# Mutations in a nanobody designed against prefoldin subunit beta

The target was prefoldin subunit beta from Candidatus Bathyarchaeota archaeon.

Target sequence: MSQELPLQLQEKLSRLQQLQQTLESLYIQKEQAKLEAREIESTLQELSSIDENTPVYRVTGRILIKKNKVDLINELNEQRELVKVRISAIERQETKVRERATELETDLKNALSGSRESAAA

Starting nanobody, numbered sequentially along the chain: EVQLVESGGGLVQAGGSLRLSCAASGFIVDLSSMYWYRQAPGKQRVVVASITTLGQTTYSNSVKGRFTISRDNAKNTVYLQMNSLKPEDTAVYYCARKVFDDDGISLHWGQGTQVTVSS

The two are predicted to dock like this:
Amino acid sequence: MSQELPLQLQEKLSRLQQLQQTLESLYIQKEQAKLEAREIESTLQELSSIDENTPVYRVTGRILIKKNKVDLINELNEQRELVKVRISAIERQETKVRERATELETDLKNALSGSRESAAA
Amino acid sequence: EVQLVESGGGLVQAGGSLRLSCAASGFIVDLSSMYWYRQAPGKQRVVVASITTLGQTTYSNSVKGRFTISRDNAKNTVYLQMNSLKPEDTAVYYCARKVFDDDGISLHWGQGTQVTVSS
């Protein structure tokens, strides 16, 4: 399939692929959290435009639960802050994993440069 | 400067074969996941084949058994061998590199090469 590399380089390539898979997983988690944040913000926007006496409901599994509008806004604001904290945590982890992947990539690039005639300047 | 330059497209009869090439510069193809995408007229760009840093390959169901992705480390080039071509394979074919940066995951694209399969 592909050309064989020395065992040391194959181990480093495997580790690089693992780090890249972790980055992909973190990206998916971050995008899911960003989607949740947008949904919360959209809900808060809609709540700000309705009358205080309008009944509001929260979907909990299979049922609707009547909620006080002020309490729901407070809950949504709290959820928004928790999602922001989660996004920040994911971003810090992304930075650390990306830095490690970059270091390993540099090591591999240097080891491979002598065997590749078409490497870019 | 990272560049991906596709070649090898053209007009071919149904049942024929083509080999696409993607010459890469500015990075080593072995250190990235590489992809072939295609975009049929009026459609979104979709993946048809991939190859990981370890040489693991995947294919879309529509091309499995007919297309083969490969690479040549000495030439820093990725290939797509397309056999048993069908009119449905008519599209612009793009080479792409997966990139991990501060903003997340993105793809670095080539300019594309046209493949036209006549019935």

All structures and effects on binding were computed predictions, not measurements.

## Step 1. R97S

The first mutation, R97S, replaced a CDR3 arginine that formed a salt bridge with target E105. It was expected to reduce affinity greatly, and the starting design was kept. The variant could not be placed on the target with confidence. Serine may have cost the binder a charge pair, support for the base of CDR3, or both.

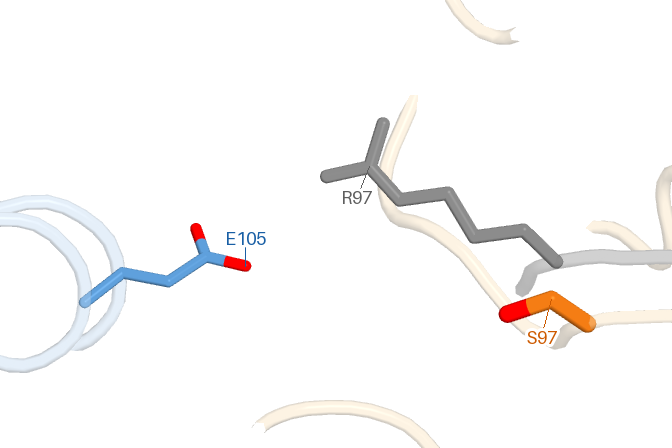
Binder mutation R97S, with the old side chain in gray, the new one in orange and target E105 in blue. Dashes in these pictures mark polar contacts in a single prediction; the description keeps to bonds found in a majority of the models.

## Step 2. S33I

S33I altered a CDR1 serine that had no consistent contact with the target. The mutation was expected to enhance affinity and was carried forward. I33 packed against target Q20, suggesting that the larger, branched side chain reached a surface that serine left uncovered. Binder T53 also switched its hydrogen bond from target Q17 to Q20. Binder I28 lost contact with target L112, and binder R97 lost its salt bridge to target E105, so that charge pair appeared dispensable here.

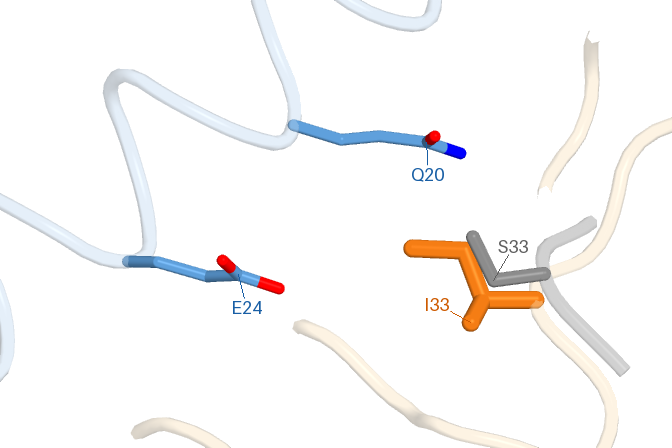
Binder mutation S33I with target Q20 and E24.

## Step 3. L54S

In CDR2, L54S replaced a leucine that lay against target L13, S14 and Q17 and made a backbone hydrogen bond to Q17. A large reduction in affinity was expected relative to the best design so far, and L54 was retained. No reliable binding pose emerged. Serine was probably too small and polar to cover this stretch of helix.

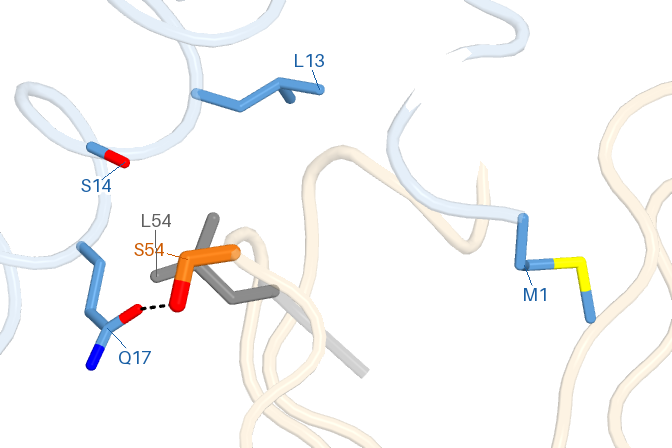
Binder mutation L54S with target L13, S14 and Q17.

## Step 4. Q56S and D101Q

This step combined Q56S in CDR2 with D101Q in CDR3. Q56 had hydrogen-bonded to target Q17, and the backbone of D101 to target R98. The pair was expected to reduce affinity and was dropped. Q101 preserved the backbone bond, whereas S56 made no stable contact. The shorter reach of serine was a plausible cause, although neither mutation was tested alone.

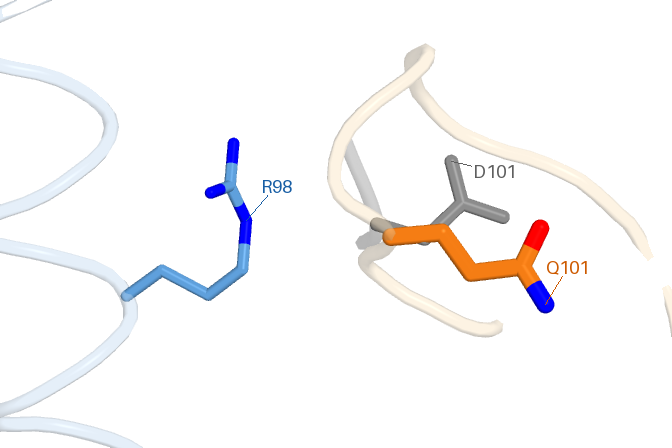
Binder mutation D101Q with target R98.

## Step 5. D30L

D30L changed a CDR1 aspartate that only grazed target L13. Enhanced affinity was expected, and the variant became the best design so far. L30 packed against target L13 and L112, while binder T53 gained contact with L13. Exchanging a carboxylate for a hydrocarbon side chain probably allowed these two target leucines to be covered without the cost of burying a charge.

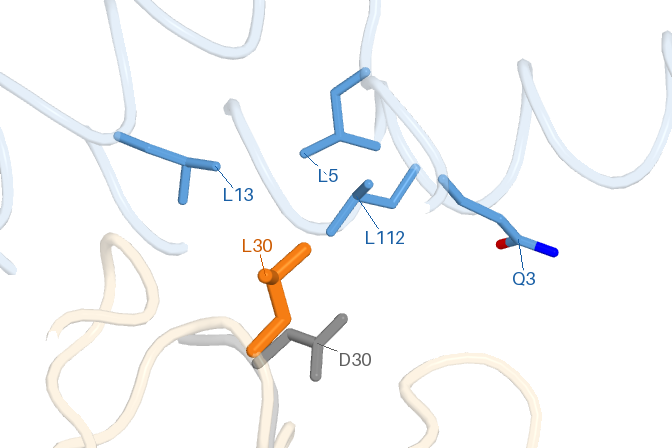
Binder mutation D30L with target L5, L13 and L112.

## Step 6. T52Q and T53P

T52Q and T53P were introduced together in CDR2. T52 had hydrogen-bonded to target Q17, while T53 had touched target L13 and hydrogen-bonded to Q20. The combination was expected to enhance affinity, and both mutations were carried forward. Q52 kept the bond to Q17 and added packing against it. P53 gave up the bond to Q20 but rested against both L13 and Q17. Added packing or a loop stiffened by proline may have helped, though this step alone could not separate the two mutations.

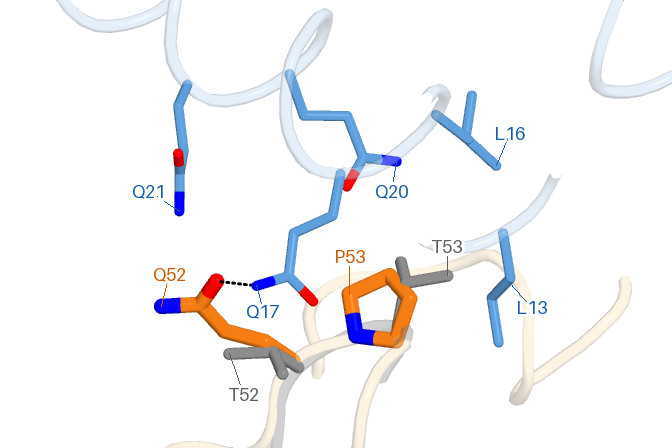
Binder mutations T52Q and T53P with target L13, Q17 and Q20.

## Step 7. Q52T

Q52T restored threonine in place of the glutamine that packed against and hydrogen-bonded to target Q17. Predicted affinity was essentially unchanged, so Q52 stayed. T52 made both kinds of contact with Q17 as well. Because this variant still carried P53, the gain in step 6 most likely came from the proline.

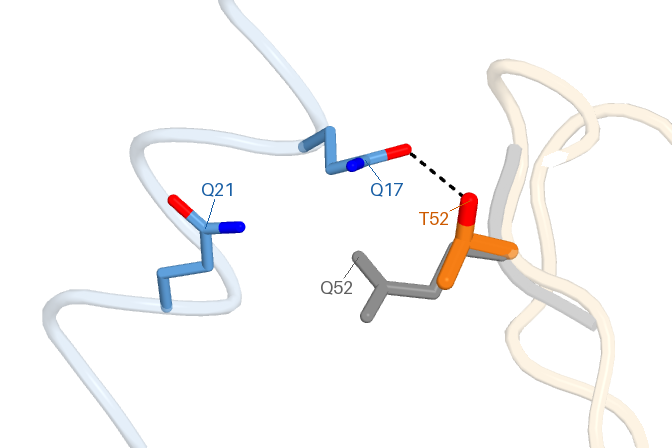
Binder mutation Q52T with target Q17 and Q21.

## Step 8. F100Y

F100Y added a hydroxyl to the CDR3 ring that sat against target Q20, L23 and E24. It was expected to reduce affinity and was not kept. Y100 still packed against Q20 and L23, but met E24 through a hydrogen bond instead, and binder I33 lost contact with Q20. The new bond apparently did not repay the lost packing and the cost of taking a hydroxyl out of water.

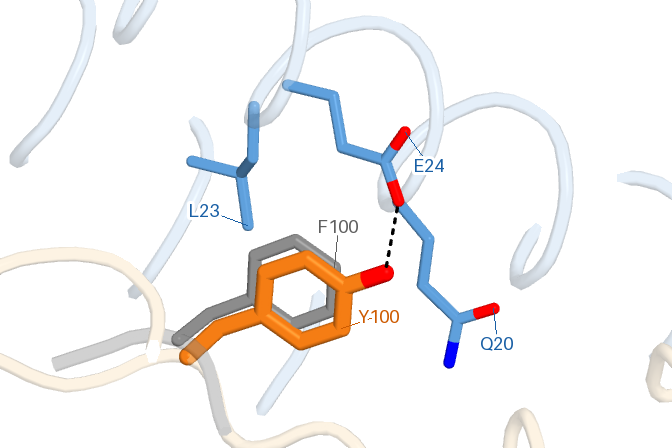
Binder mutation F100Y with target Q20, L23 and E24.

## Step 9. L31F and D102S

L31F in CDR1 was paired with D102S in CDR3. L31 had contacted target L16 and L108, with a backbone hydrogen bond to Q20, and D102 had formed a salt bridge with target R98. Little change in affinity was expected, and the best design so far stood. F31 kept the leucine's contacts and extended to target L13, E105, K109 and L112, while S102 only brushed target K30 and R98. Broader packing may have offset the lost salt bridge, or each change may have mattered little.

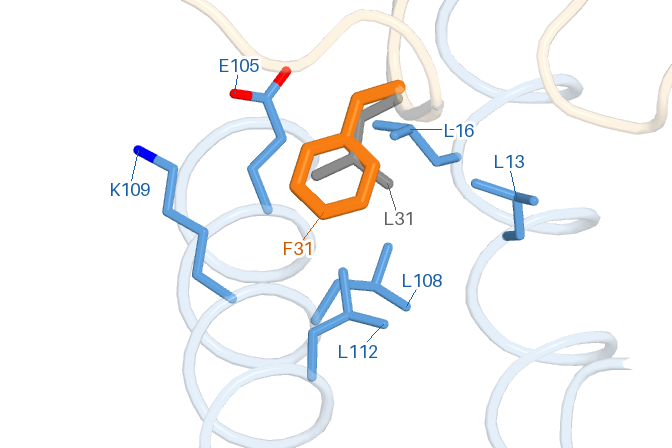
Binder mutation L31F with target L13, L16, E105, L108, K109 and L112.

## Step 10. I33L and G104E

I33L changed the isoleucine that packed against target Q20, and G104E changed a CDR3 glycine in marginal contact with target Y27. Together they were expected to reduce affinity, and neither was retained. L33 left Q20 and scarcely reached target E24. E104 packed against Y27, and binder D102 gained a backbone hydrogen bond to target R98. Losing the fit of isoleucine may have outweighed these gains, although replacing a flexible glycine could also have strained CDR3.

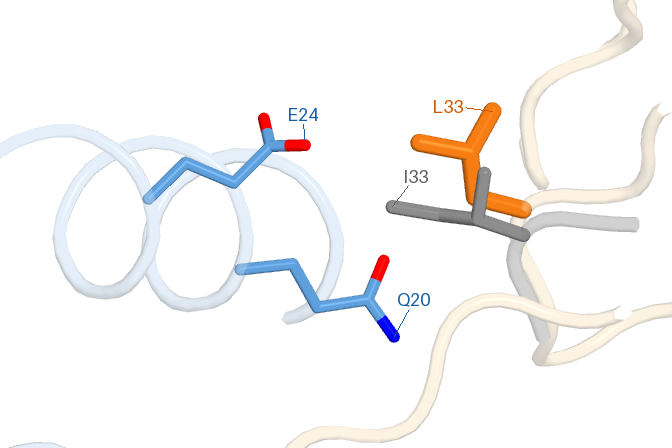
Binder mutation I33L with target Q20 and E24.

## Step 11. I28V and P53N

I28V shortened a CDR1 residue touching target K109, and P53N replaced the proline lying against target L13 and Q17. Reduced affinity was expected, so the pair was set aside. V28 still touched K109, but N53 packed only against L13. Binder L31 gained contacts with target K109 and L112 but lost its backbone bond to Q20. Binder I33 also left Q20, and binder Q52 lost its hydrogen bond to Q17. This spread of changes suggested that proline had helped position the loops, though an effect of I28V could not be excluded.

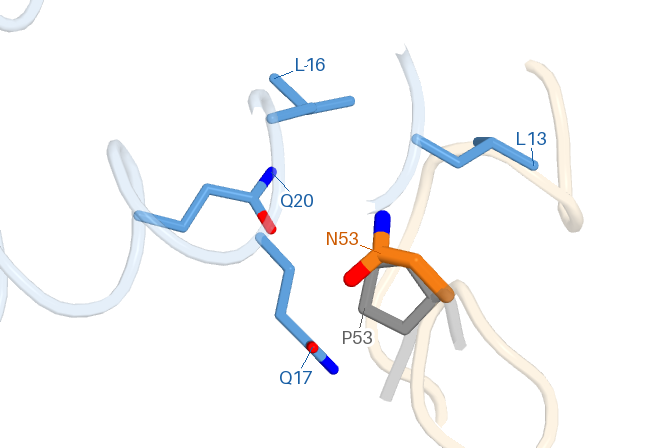
Binder mutation P53N with target L13, L16, Q17 and Q20.

## Step 12. F100H

F100H put histidine in place of the phenylalanine that contacted target Q20, L23 and E24. This single mutation was expected to reduce affinity sharply, and F100 remained. H100 kept contact with Q20 and L23 but not with E24. That loss alone hardly explained the size of the effect, but a smaller, more polar ring was probably a poor match for L23 and the aliphatic parts of its neighbors.

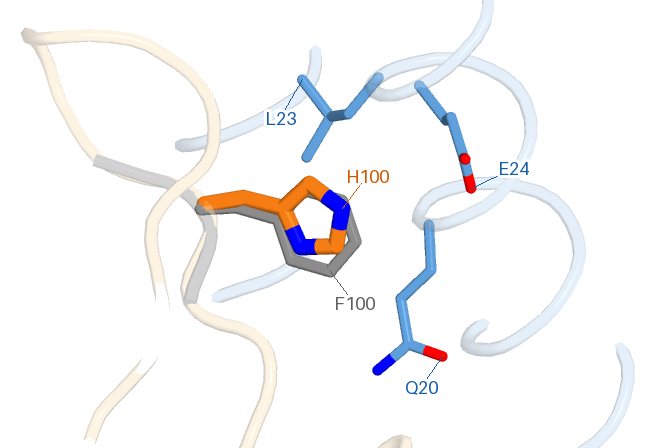
Binder mutation F100H with target Q20, L23 and E24.

## Step 13. Q52N and K98Y

Q52N was combined with K98Y in CDR3. Binder Q52 had packed against and hydrogen-bonded to target Q17, and binder K98 had packed against target E24 and formed a salt bridge with it. The variant was expected to have much lower affinity and was discarded. N52 touched Q17 without the hydrogen bond, and Y98 lay against target E24 and Y27 without the charge pair.

Binder L54 and Q56 also lost their bonds to Q17, and binder L30 left target L13. New contacts from binder L31, Y35 and F100 to target K109, E24 and R98, respectively, did not appear to compensate. Either the weakened network around Q17 or the missing salt bridge could have been responsible.

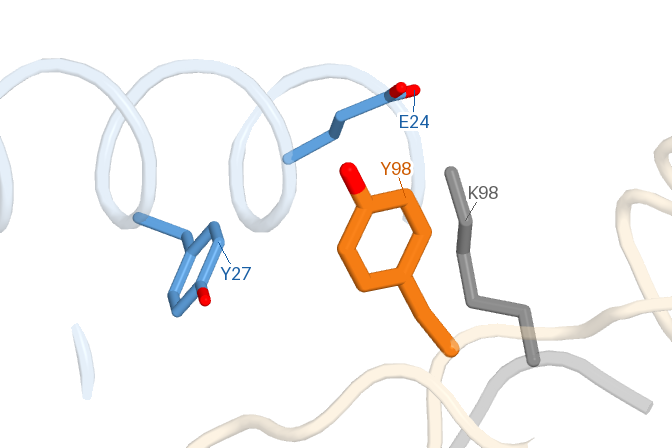
Binder mutation K98Y with target E24 and Y27.

## Step 14. I28E

I28E placed a negative charge where isoleucine had packed against target K109. Affinity was expected to stay about the same, and I28 was kept. E28 formed a salt bridge with target R116 instead. The exchange was apparently even, perhaps because charge pairs exposed to water tend to contribute little.

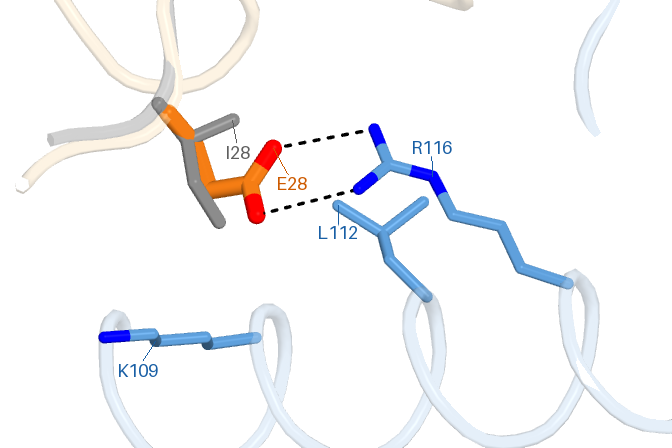
Binder mutation I28E with target K109, L112 and R116.

## Step 15. Q52N and F100M

Here Q52N accompanied F100M, changing the glutamine bonded to target Q17 and the ring against target Q20, L23 and E24. The mutations were expected to reduce affinity and were not carried forward. M100 reached the same residues as phenylalanine, but N52 made only glancing contact with Q17. Binder P53 lost its packing against target L13 and Q17, and binder L54 its backbone bond to Q17. Both variants containing N52 thus lost bonds around Q17, which pointed to asparagine without isolating its effect.

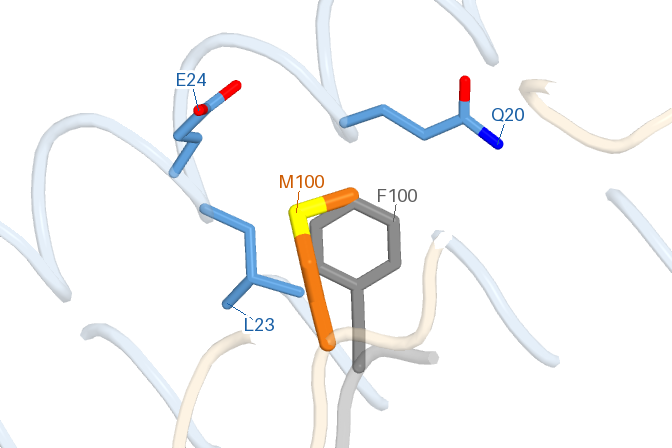
Binder mutation F100M with target Q20, L23 and E24.

## Step 16. L31V and L54F

L31V shortened the leucine against target L16 and L108, and L54F enlarged the one against target L13, S14 and Q17. Their backbones had hydrogen-bonded to target Q20 and Q17, respectively. A large loss of affinity was expected, and both leucines were retained. The prediction gave no dependable arrangement of the complex. Valine may have left a gap, or phenylalanine may have crowded the helix, but there were no reliable contacts to decide between these explanations.

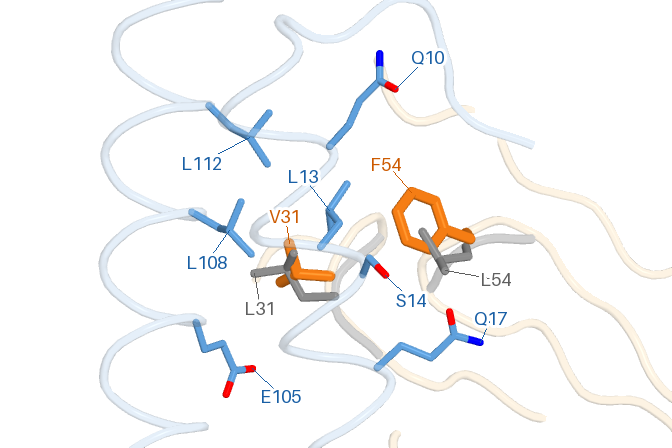
Binder mutations L31V and L54F with target L13, S14, Q17 and L108.

## Step 17. I28T and F100N

I28T and F100N introduced polar side chains where I28 had touched target K109 and F100 had covered target Q20, L23 and E24. The pair was expected to reduce affinity greatly, leaving the best design so far unchanged. T28 hardly reached K109, and N100 packed only against L23, although its backbone hydrogen-bonded to target R98. Loss of the nonpolar ring was a likely contributor, in line with F100H, but the share of I28T was unknown.

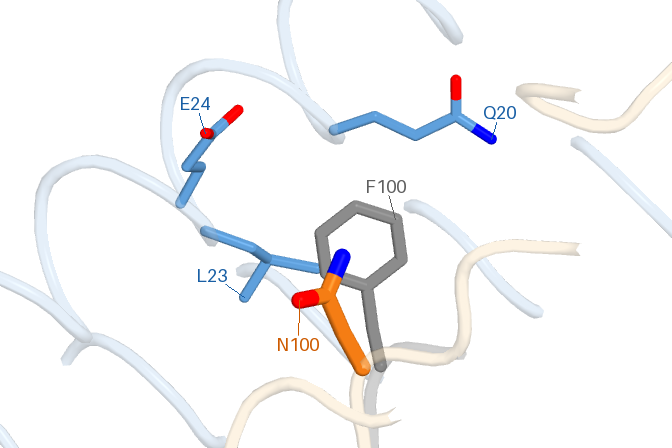
Binder mutation F100N with target Q20, L23 and E24.

## Final design and target preferences

The best design overall was that of step 6, carrying D30L, S33I, T52Q and T53P. These mutations were expected to enhance affinity greatly over the start, and the interface was predicted with moderate confidence.

Final sequence: EVQLVESGGGLVQAGGSLRLSCAASGFIVLLSIMYWYRQAPGKQRVVVASIQPLGQTTYSNSVKGRFTISRDNAKNTVYLQMNSLKPEDTAVYYCARKVFDDDGISLHWGQGTQVTVSS

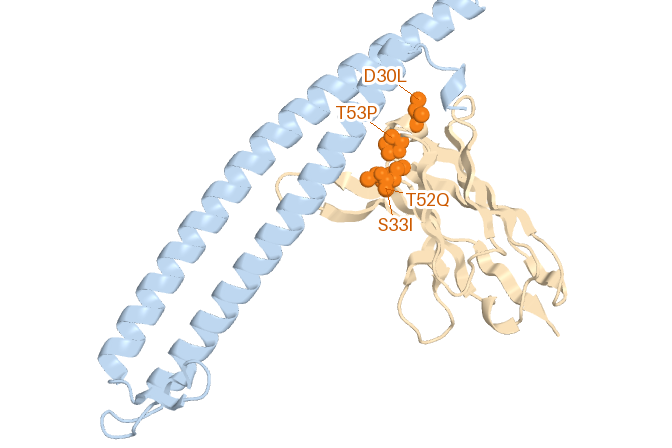
The final complex, with the target in pale blue, the binder in pale orange and side chains that differ from the start as orange spheres.

The predictions favored a binder that covered the target's helices with well-fitted nonpolar side chains. The clearest cases were leucine at position 30 against target L13 and L112, isoleucine at 33 against Q20, proline at 53 and leucine at 54 against L13 and Q17, and phenylalanine at 100 against Q20, L23 and E24. Arginine at 97 was strongly preferred to serine in the starting design, although its salt bridge did not persist.

Paired mutations gave weaker support for keeping binder Q56 bonded to target Q17 and binder K98 paired with target E24. Position 52 accepted glutamine or threonine, both of which hydrogen-bonded to Q17. Position 28 accepted isoleucine or glutamate, and L31F was tolerated together with D102S.

The predictions disfavored serine at 54 and more polar rings at 100, as well as the combinations containing asparagine at 52, 53 or 100, I33L with G104E, or L31V with L54F. Overall, they favored preserving the packing and hydrogen bonds around target Q17 and Q20 over adding contacts elsewhere at their expense.